# Fitting a Helical Minibinder to a Bacterial Phasin Domain

Let's begin with a tryptophan, the only one in our target sequence, which comes from a bacterial phasin domain-containing protein. It sits in a long helical site lined with phenylalanines, tyrosines and aliphatic side chains.

Here is the target: MEFDKTALDKATQDFQKLGKDNYEAVVKSYGQMNKGFQDIGTSFTDYTKQAFADATATFEKLVGAKSLEHAIEIQSQYAKTAYETWMAEMTKIGEMYASVARDAYKPVEKAVAKTTATVTAS

And here is our 85-residue starting binder: SDEFIERLEKLFKLIEKFDAKIPIVMIELFAEYLETGDEDLPEEKRKKKAKEKFIEQLKPLIEDLKEDVKKAEEELERRRRRRSN

Computed backbone of the complex, before any changes:
């Protein structure tokens, strides 16, 4: 088999491009993950602020209750509302985590598909 | 994907722990407020004092949650570095 410097140079360039594309995909995936975790952190912070405000407002209603039966109703309504708010926040955070994973996979998936197509076409 | 699920489970567990403590503190302090109903204070001052005490008891729960989240984030970052090696 003869040395074919042109074919070797082309193969080297193809590997270098493939490495560059994979590196760029990794950097983009990291950037998307970092932004996604910042958004989850913001949502978490907002949730705890709202939970604190809701708990404080409920306690204020509680000490102003006209009867024990009224106090039980206030606590029951808080529990129901707090559960609904918790479920909504868990759903929201779960969707944000799923979105982070999907967005992190997209650049890698595209790089892998491009790599596979390059190898197959050879 | 196992890391993704682990991050979700850990975060959900921390939030659940925080949310479970709030109604306990609320019930305990409301019971205390009822027990002190005969104290020689105007009703508005009693309510204000009770509210201030409730807020004071909630603050440590929030700080504990913040610290727990910080520790969980640091552990996940250490695991990510180990996988990169």
């Amino acid at each position: 088999m003869e040395f074919d410097k042109t074919a070797l140079d082309k193969a080297t360039q193809d590997f270098q491009k493939l490495g560059k594309d994979n590196y760029e995909a990794v950097v983009k995936s990291y950037g998307q993950m970092n932004k996604g975790f910042q958004d989850i952190g913001t949502s978490f912070t907002d949730y705890t602020k709202q939970a604190f405000a809701d708990a404080t407002a409920t306690f204020e209603k509680l000490v102003g209750a006209k009867s024990l039966e009224h106090a039980i109703e206030i606590q029951s309504q808080y529990a129901k509302t707090a559960y609904e708010t918790w479920m909504a926040e868990m759903t929201k955070i779960g969707e944000m985590y799923a979105s982070v994973a999907r967005d992190a996979y997209k650049p890698v998936e595209k790089a892998v598909a491009k790599t596979t197509a390059t190898v197959t076409a050879s | 994907s196992d890391e993704f699920i682990e991050r979700l489970e850990k975060l959900f567990k921390l939030i659940e722990k925080f949310d479970a403590k709030i109604p306990i503190v609320m019930i305990e302090l409301f019971a205390e407020y009822l027990e002190t109903g005969d104290e020689d204070l105007p009703e508005e001052k009693r309510k204000k004092k009770a509210k201030e005490k409730f807020i004071e008891q909630l603050k440590p729960l929030i700080e504990d949650l913040k610290e727990d989240v910080k520790k969980a984030e640091e552990e996940l970052e250490r695991r990510r570095r180990r996988r990169s090696n």

The binder lays two helices along this site. Every structure and outcome we discuss is an in silico prediction, with binding judged by a model's assessment of the interface rather than by experiment. A script picks the substitutions, always in the binder, and we compare each mutant with its parent, the best design up to that point.

## 1. F4M/I22L

We start in the binder's first helix, where F4 rests against target Y97 and A101, and I22 against target Y78. The mutant underperforms in silico, and the model cannot place it reliably. Both substitutions stay hydrophobic, so shape may matter, but we cannot separate their effects.

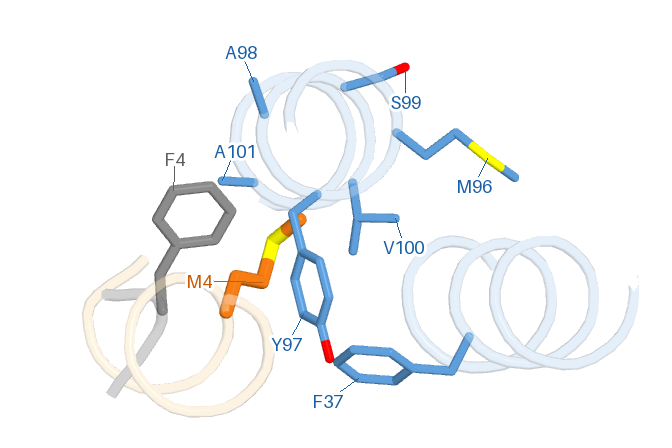
F4M on the parent's pose near target Y97 and A101, with the old side chain gray, the new one orange and target residues blue. Each close-up shows one of several predicted models, with close polar atoms joined by dashes; the text counts only contacts that most of the models share.

## 2. K47E

Binder K47, in the second helix, lies against target V63. With glutamate here, predicted binding is far weaker, and no dependable pose emerges. Perhaps the shorter side chain covers the valine poorly, or its negative charge is unwelcome near target E60.

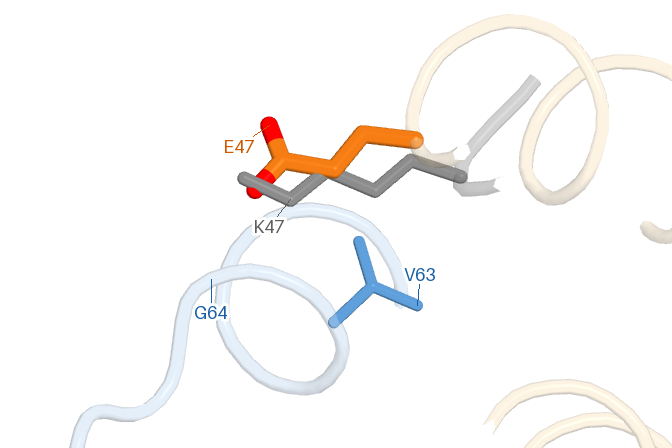
K47E beside target V63 and G64.

## 3. L11Q/E73F

In the first helix, binder L11 contacts target F44 and I93; in the second, binder E73 has no consistent partner. This mutant scores above the parent and replaces it.

The pose shifts. Binder F73 meets target Y97, Q11 just grazes target T91, and binder F18 gains target A82, Y83 and that tryptophan, W86. The new aromatic pairing could help, although two substitutions and a shifted pose leave the credit uncertain.

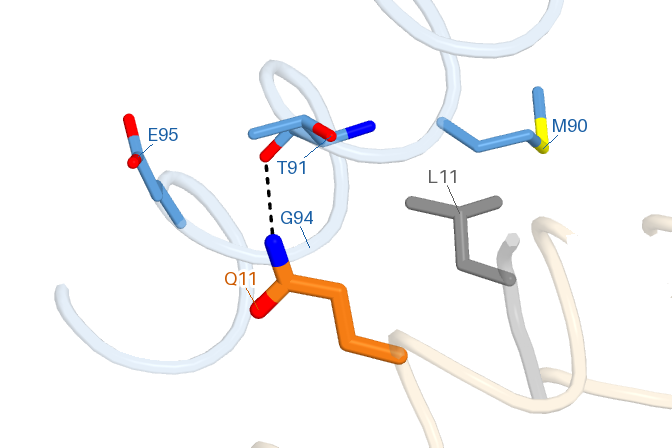
L11Q near target M90 and T91, with the old binder laid onto the new pose.

## 4. F18H/P23E

Binder F18 now touches target A82, Y83 and W86. Nearby, binder P23 contacts target Y78 and makes a backbone hydrogen bond to target Q75. The pair is predicted to bind more weakly.

In another shifted pose, H18 has no steady partner, while E23 lies against target Y78 and A79. Losing the phenyl ring's hydrophobic contacts is one plausible cost.

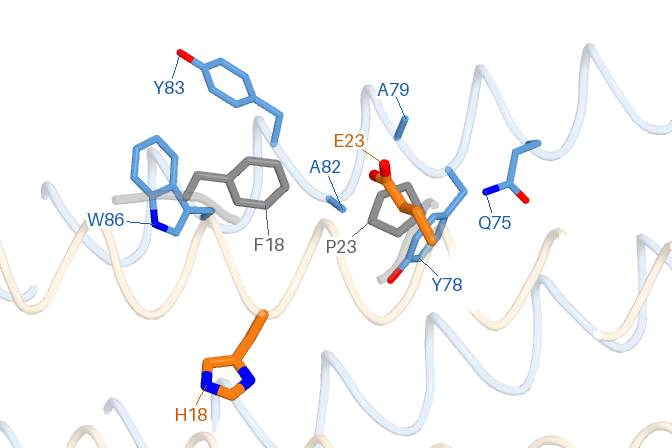
F18H/P23E among target Q75, Y78, A79, Y83 and W86.

## 5. L8M

Binder L8, in the first helix, makes no lasting target contact in this parent. Methionine outperforms it in silico, and we carry it forward.

M8 reaches target Y97, probably helped by a flexible side chain that suits aromatic faces. The binder also moves: its F4 picks up target M33, F37 and V100, while its F18 leaves the W86 patch.

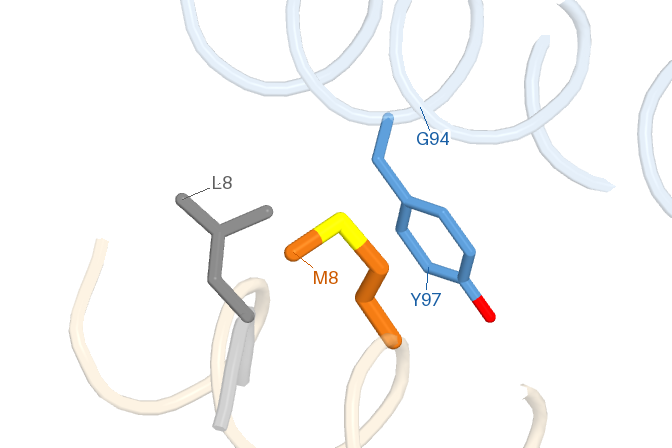
L8M beside target G94 and Y97, with the old binder laid onto the new pose.

## 6. L65M/F73A

In the second helix, binder L65 sits against target F44, and F73 by now only brushes target Y97. The mutant scores far below its parent.

M65 keeps target F44 and adds T48, and A73 touches target Y30. Elsewhere, binder F4 loses target M33 and binder I22 loses target Y78. These mixed changes do not readily explain so large a drop.

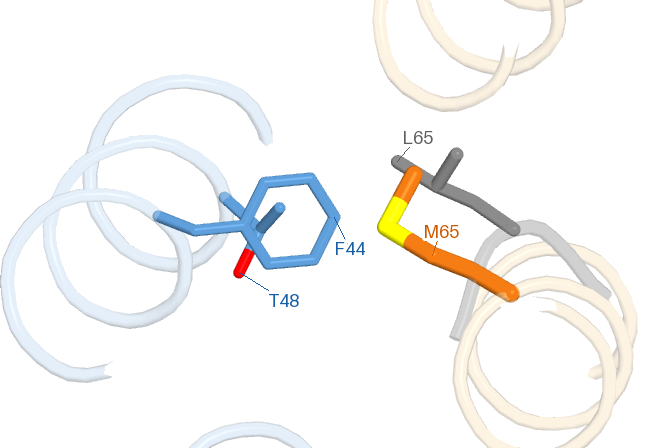
L65M against target F44 and T48.

## 7. Y33R/L65Q

Binder Y33, in the first helix, leans on target V63 and hydrogen-bonds to its backbone, while binder L65 meets target F44. Here the prediction is much weaker binding, with no trustworthy placement. Both substitutions put more polar side chains against hydrophobic partners, so either could be responsible.

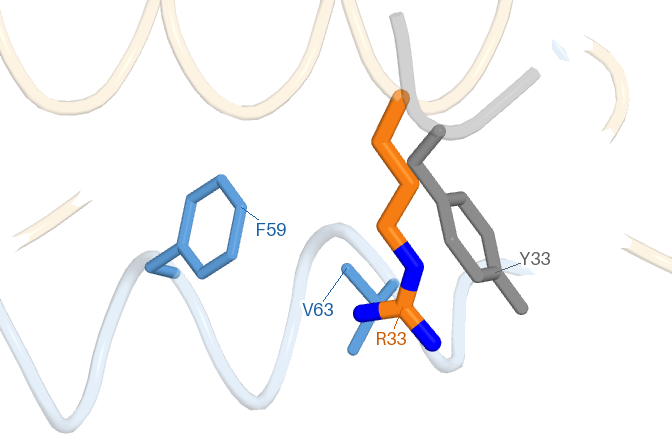
Y33R on the parent's pose near target F59 and V63.

## 8. R7W/V69D

Binder R7 lies along target F37 and Y97, and on the other helix binder V69 touches target F44. In silico, the mutant underperforms by a wide margin.

The pose changes, with W7 moving onto target F44 and D69 left without a steady partner. A carboxylate likely suits that hydrophobic patch poorly, and the bulky indole may also disturb the fit.

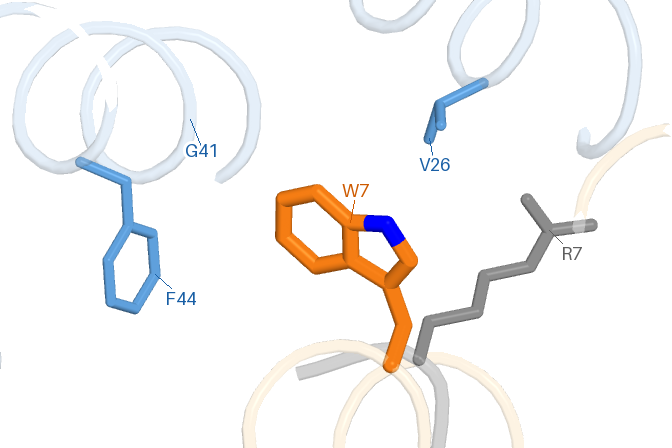
R7W near target G41 and F44, with the old binder laid onto the new pose.

## 9. L29M/K47W

Binder L29 contacts target F59, next to where binder K47 meets target V63. The result falls far below the parent, and the model cannot settle on a pose. Like the earlier glutamate, tryptophan lacks lysine's slender, positively charged side chain, though M29 may share the blame.

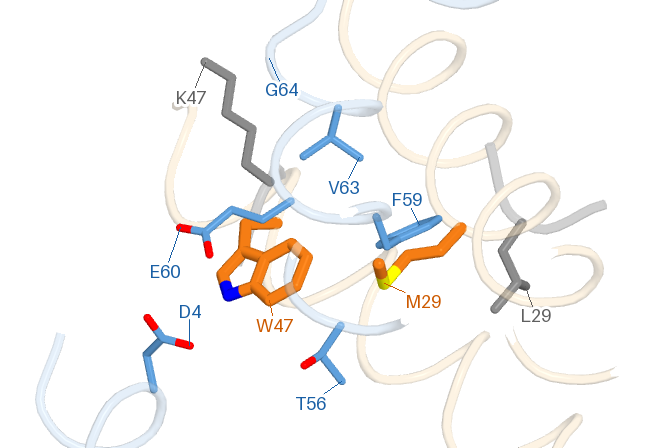
L29M/K47W on the parent's pose near target F59, E60 and V63.

## 10. S1L/F12W

At the binder's tip, S1 makes a backbone hydrogen bond to target Y105; in the first helix, F12 touches target M90 and I93. This mutant is predicted to bind far more weakly.

The binder shifts, and neither new residue holds a target contact. Tryptophan may be too large for position 12, but it is not tested alone.

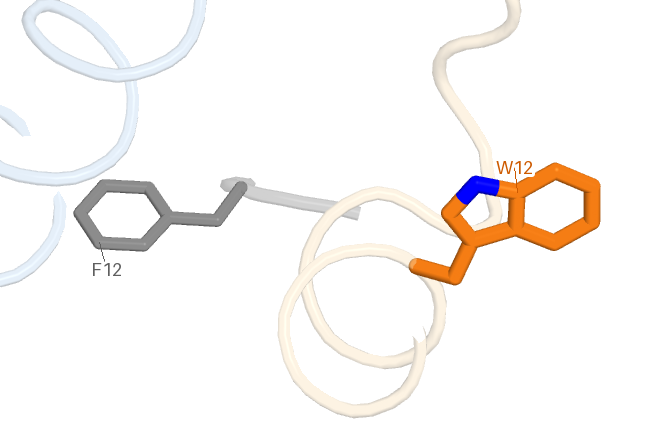
F12W, with the old binder laid onto the new pose and no target residue close enough to draw.

## 11. F12I/F54W

Again we change binder F12, beside target M90 and I93, now with binder F54, which covers target A55, T56 and F59 from the second helix. The mutant outperforms its parent in silico and takes over.

I12 only skims target M90. W54 keeps the old ring's partners and adds a hydrogen bond to target T56. An indole offers both a hydrophobic face and an NH donor, which may explain the gain, although I12 could contribute.

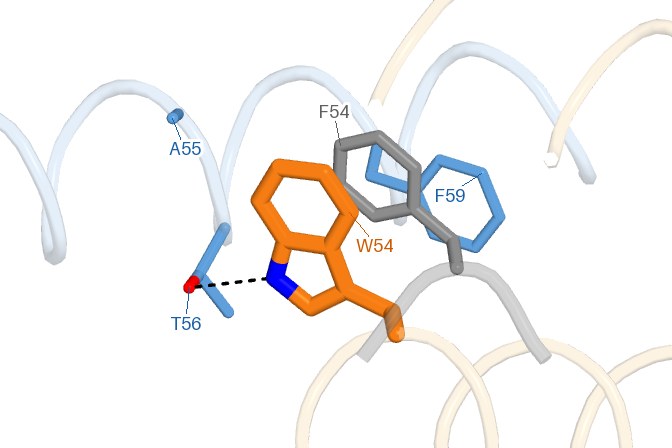
F54W against target A55, T56 and F59.

## 12. M26L/W54F

Binder M26, in the first helix, nestles among target A55, T58, L62 and Y78, while binder W54 has its hydrogen bond to target T56. This combination scores far below the parent.

L26 trades target A55 for F59. F54 keeps the hydrophobic contacts but cannot make the hydrogen bond. That fits the idea that the indole matters, without isolating it.

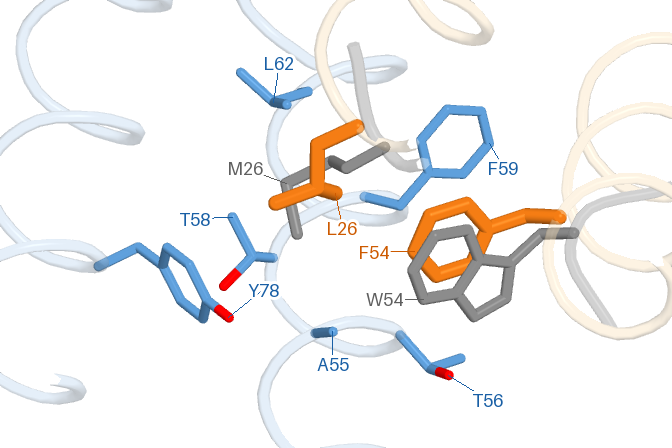
M26L/W54F among target A55, T56, F59, L62 and Y78.

## 13. R7K

Binder R7 now contacts target M33, F37 and Y97, with a backbone hydrogen bond to the last. Lysine scores about level with it, so the parent stays. K7 preserves these interactions, suggesting that either long, basic side chain can serve.

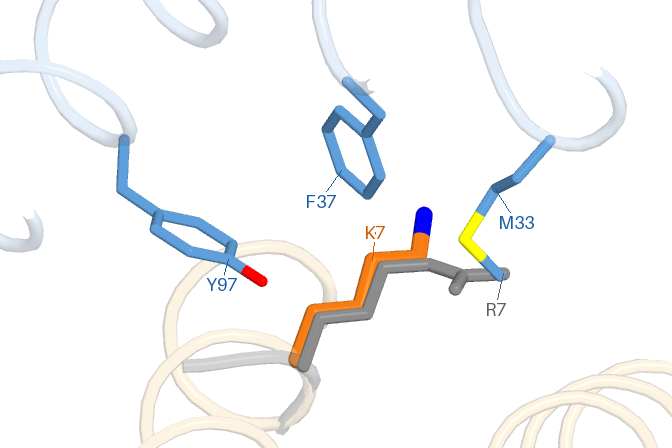
R7K beside target M33, F37 and Y97.

## 14. P23D/M26L

Binder P23 currently has no stable target contact, and M26 still sits among target A55, T58, L62 and Y78. The mutant is predicted to bind more tightly and becomes our parent.

D23 hydrogen-bonds to target Y78, whose hydroxyl suits a carboxylate, and L26 touches target F59, L62 and Y78. Since leucine is acceptable here, the drop in mutant 12 more likely came from losing binder W54.

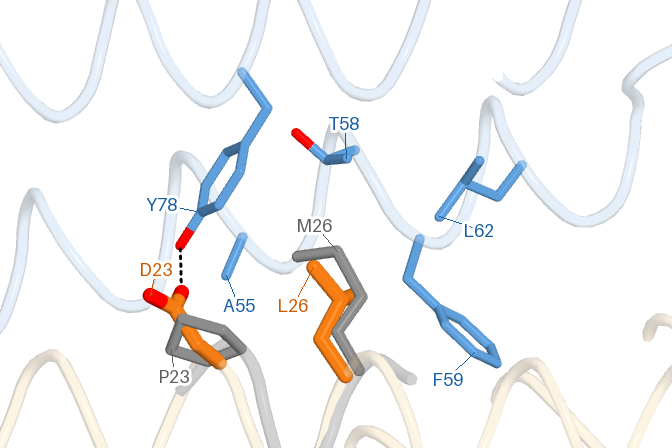
P23D/M26L near target F59, L62 and Y78.

## 15. Y33L

We return to binder Y33, which both touches target V63 and hydrogen-bonds to its backbone. Leucine underperforms badly in silico, leaving no reliable pose. This single substitution suggests that hydrophobicity is insufficient: the ring's reach, its hydroxyl or both seem necessary.

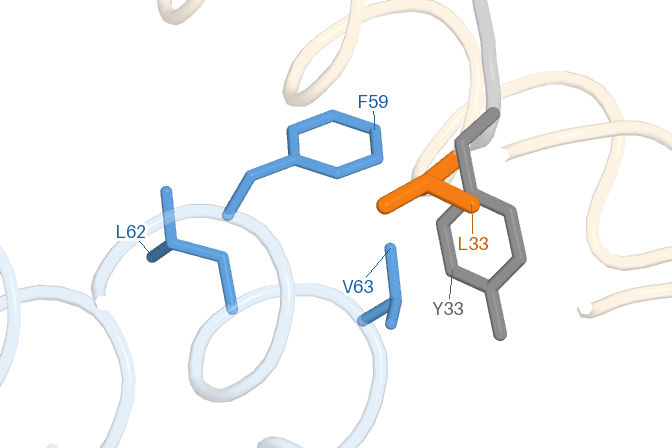
Y33L on the parent's pose near target F59, L62 and V63.

## 16. D19E/Y33A

Binder D19, in the first helix, contacts and hydrogen-bonds to target Y47, and binder Y33 still holds target V63. Predicted binding is far weaker, and the placement is again uncertain. Losing the tyrosine could account for this by itself, so we learn little about E19.

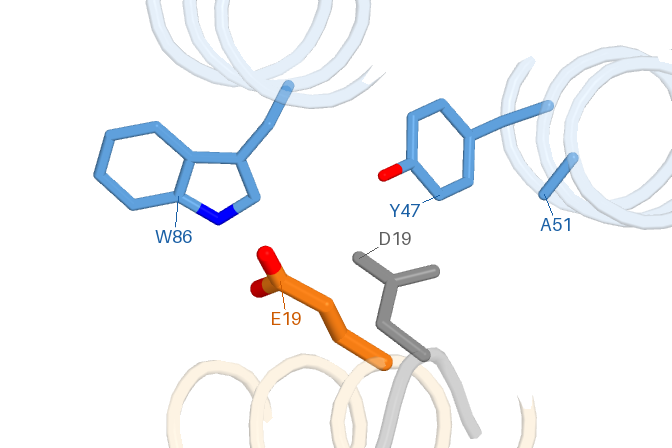
D19E on the parent's pose near target Y47, A51 and W86.

## What the target asks of a binder

Our best design is mutant 14, carrying L8M/L11Q/F12I/P23D/M26L/F54W/E73F. It scores far above the starting binder, with a confidently predicted interface.

Its sequence is: SDEFIERMEKQIKLIEKFDAKIDIVLIELFAEYLETGDEDLPEEKRKKKAKEKWIEQLKPLIEDLKEDVKKAFEELERRRRRRSN

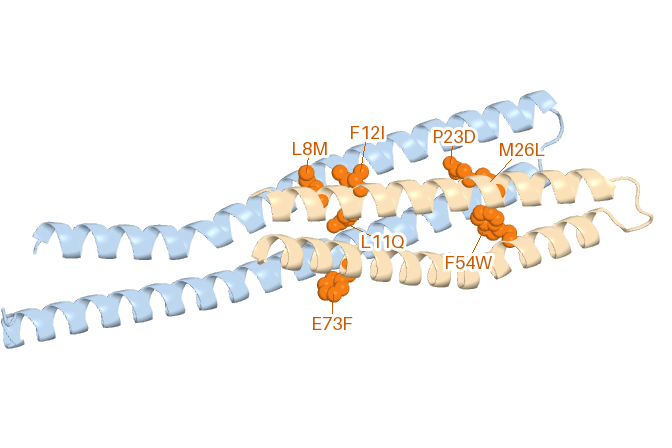
The final complex, with the target pale blue, the binder pale orange and side chains that differ from the start as orange spheres.

The predictions favor a long hydrophobic face. At one end, binder F4 covers target F37, V100 and A101, M8 meets target I93 and Y97, and position 7 takes arginine or lysine. In the middle, binder L14, I15, L65 and V69 surround target F44. At the far end, binder L26, L29 and W54 gather around target F59, with K47 against target V63.

They also favor well-placed hydrogen bonds: binder Q11, D19 and D23 to target Y97, Y47 and Y78 respectively, binder W54 to target T56, and binder Y33 to the backbone of target V63.

The clearest things to avoid are losing binder Y33 and putting glutamate at binder position 47. From paired substitutions, the predictions more tentatively discourage phenylalanine at binder position 54, tryptophan at 7, 12 or 47, and polar side chains at 65 or 69.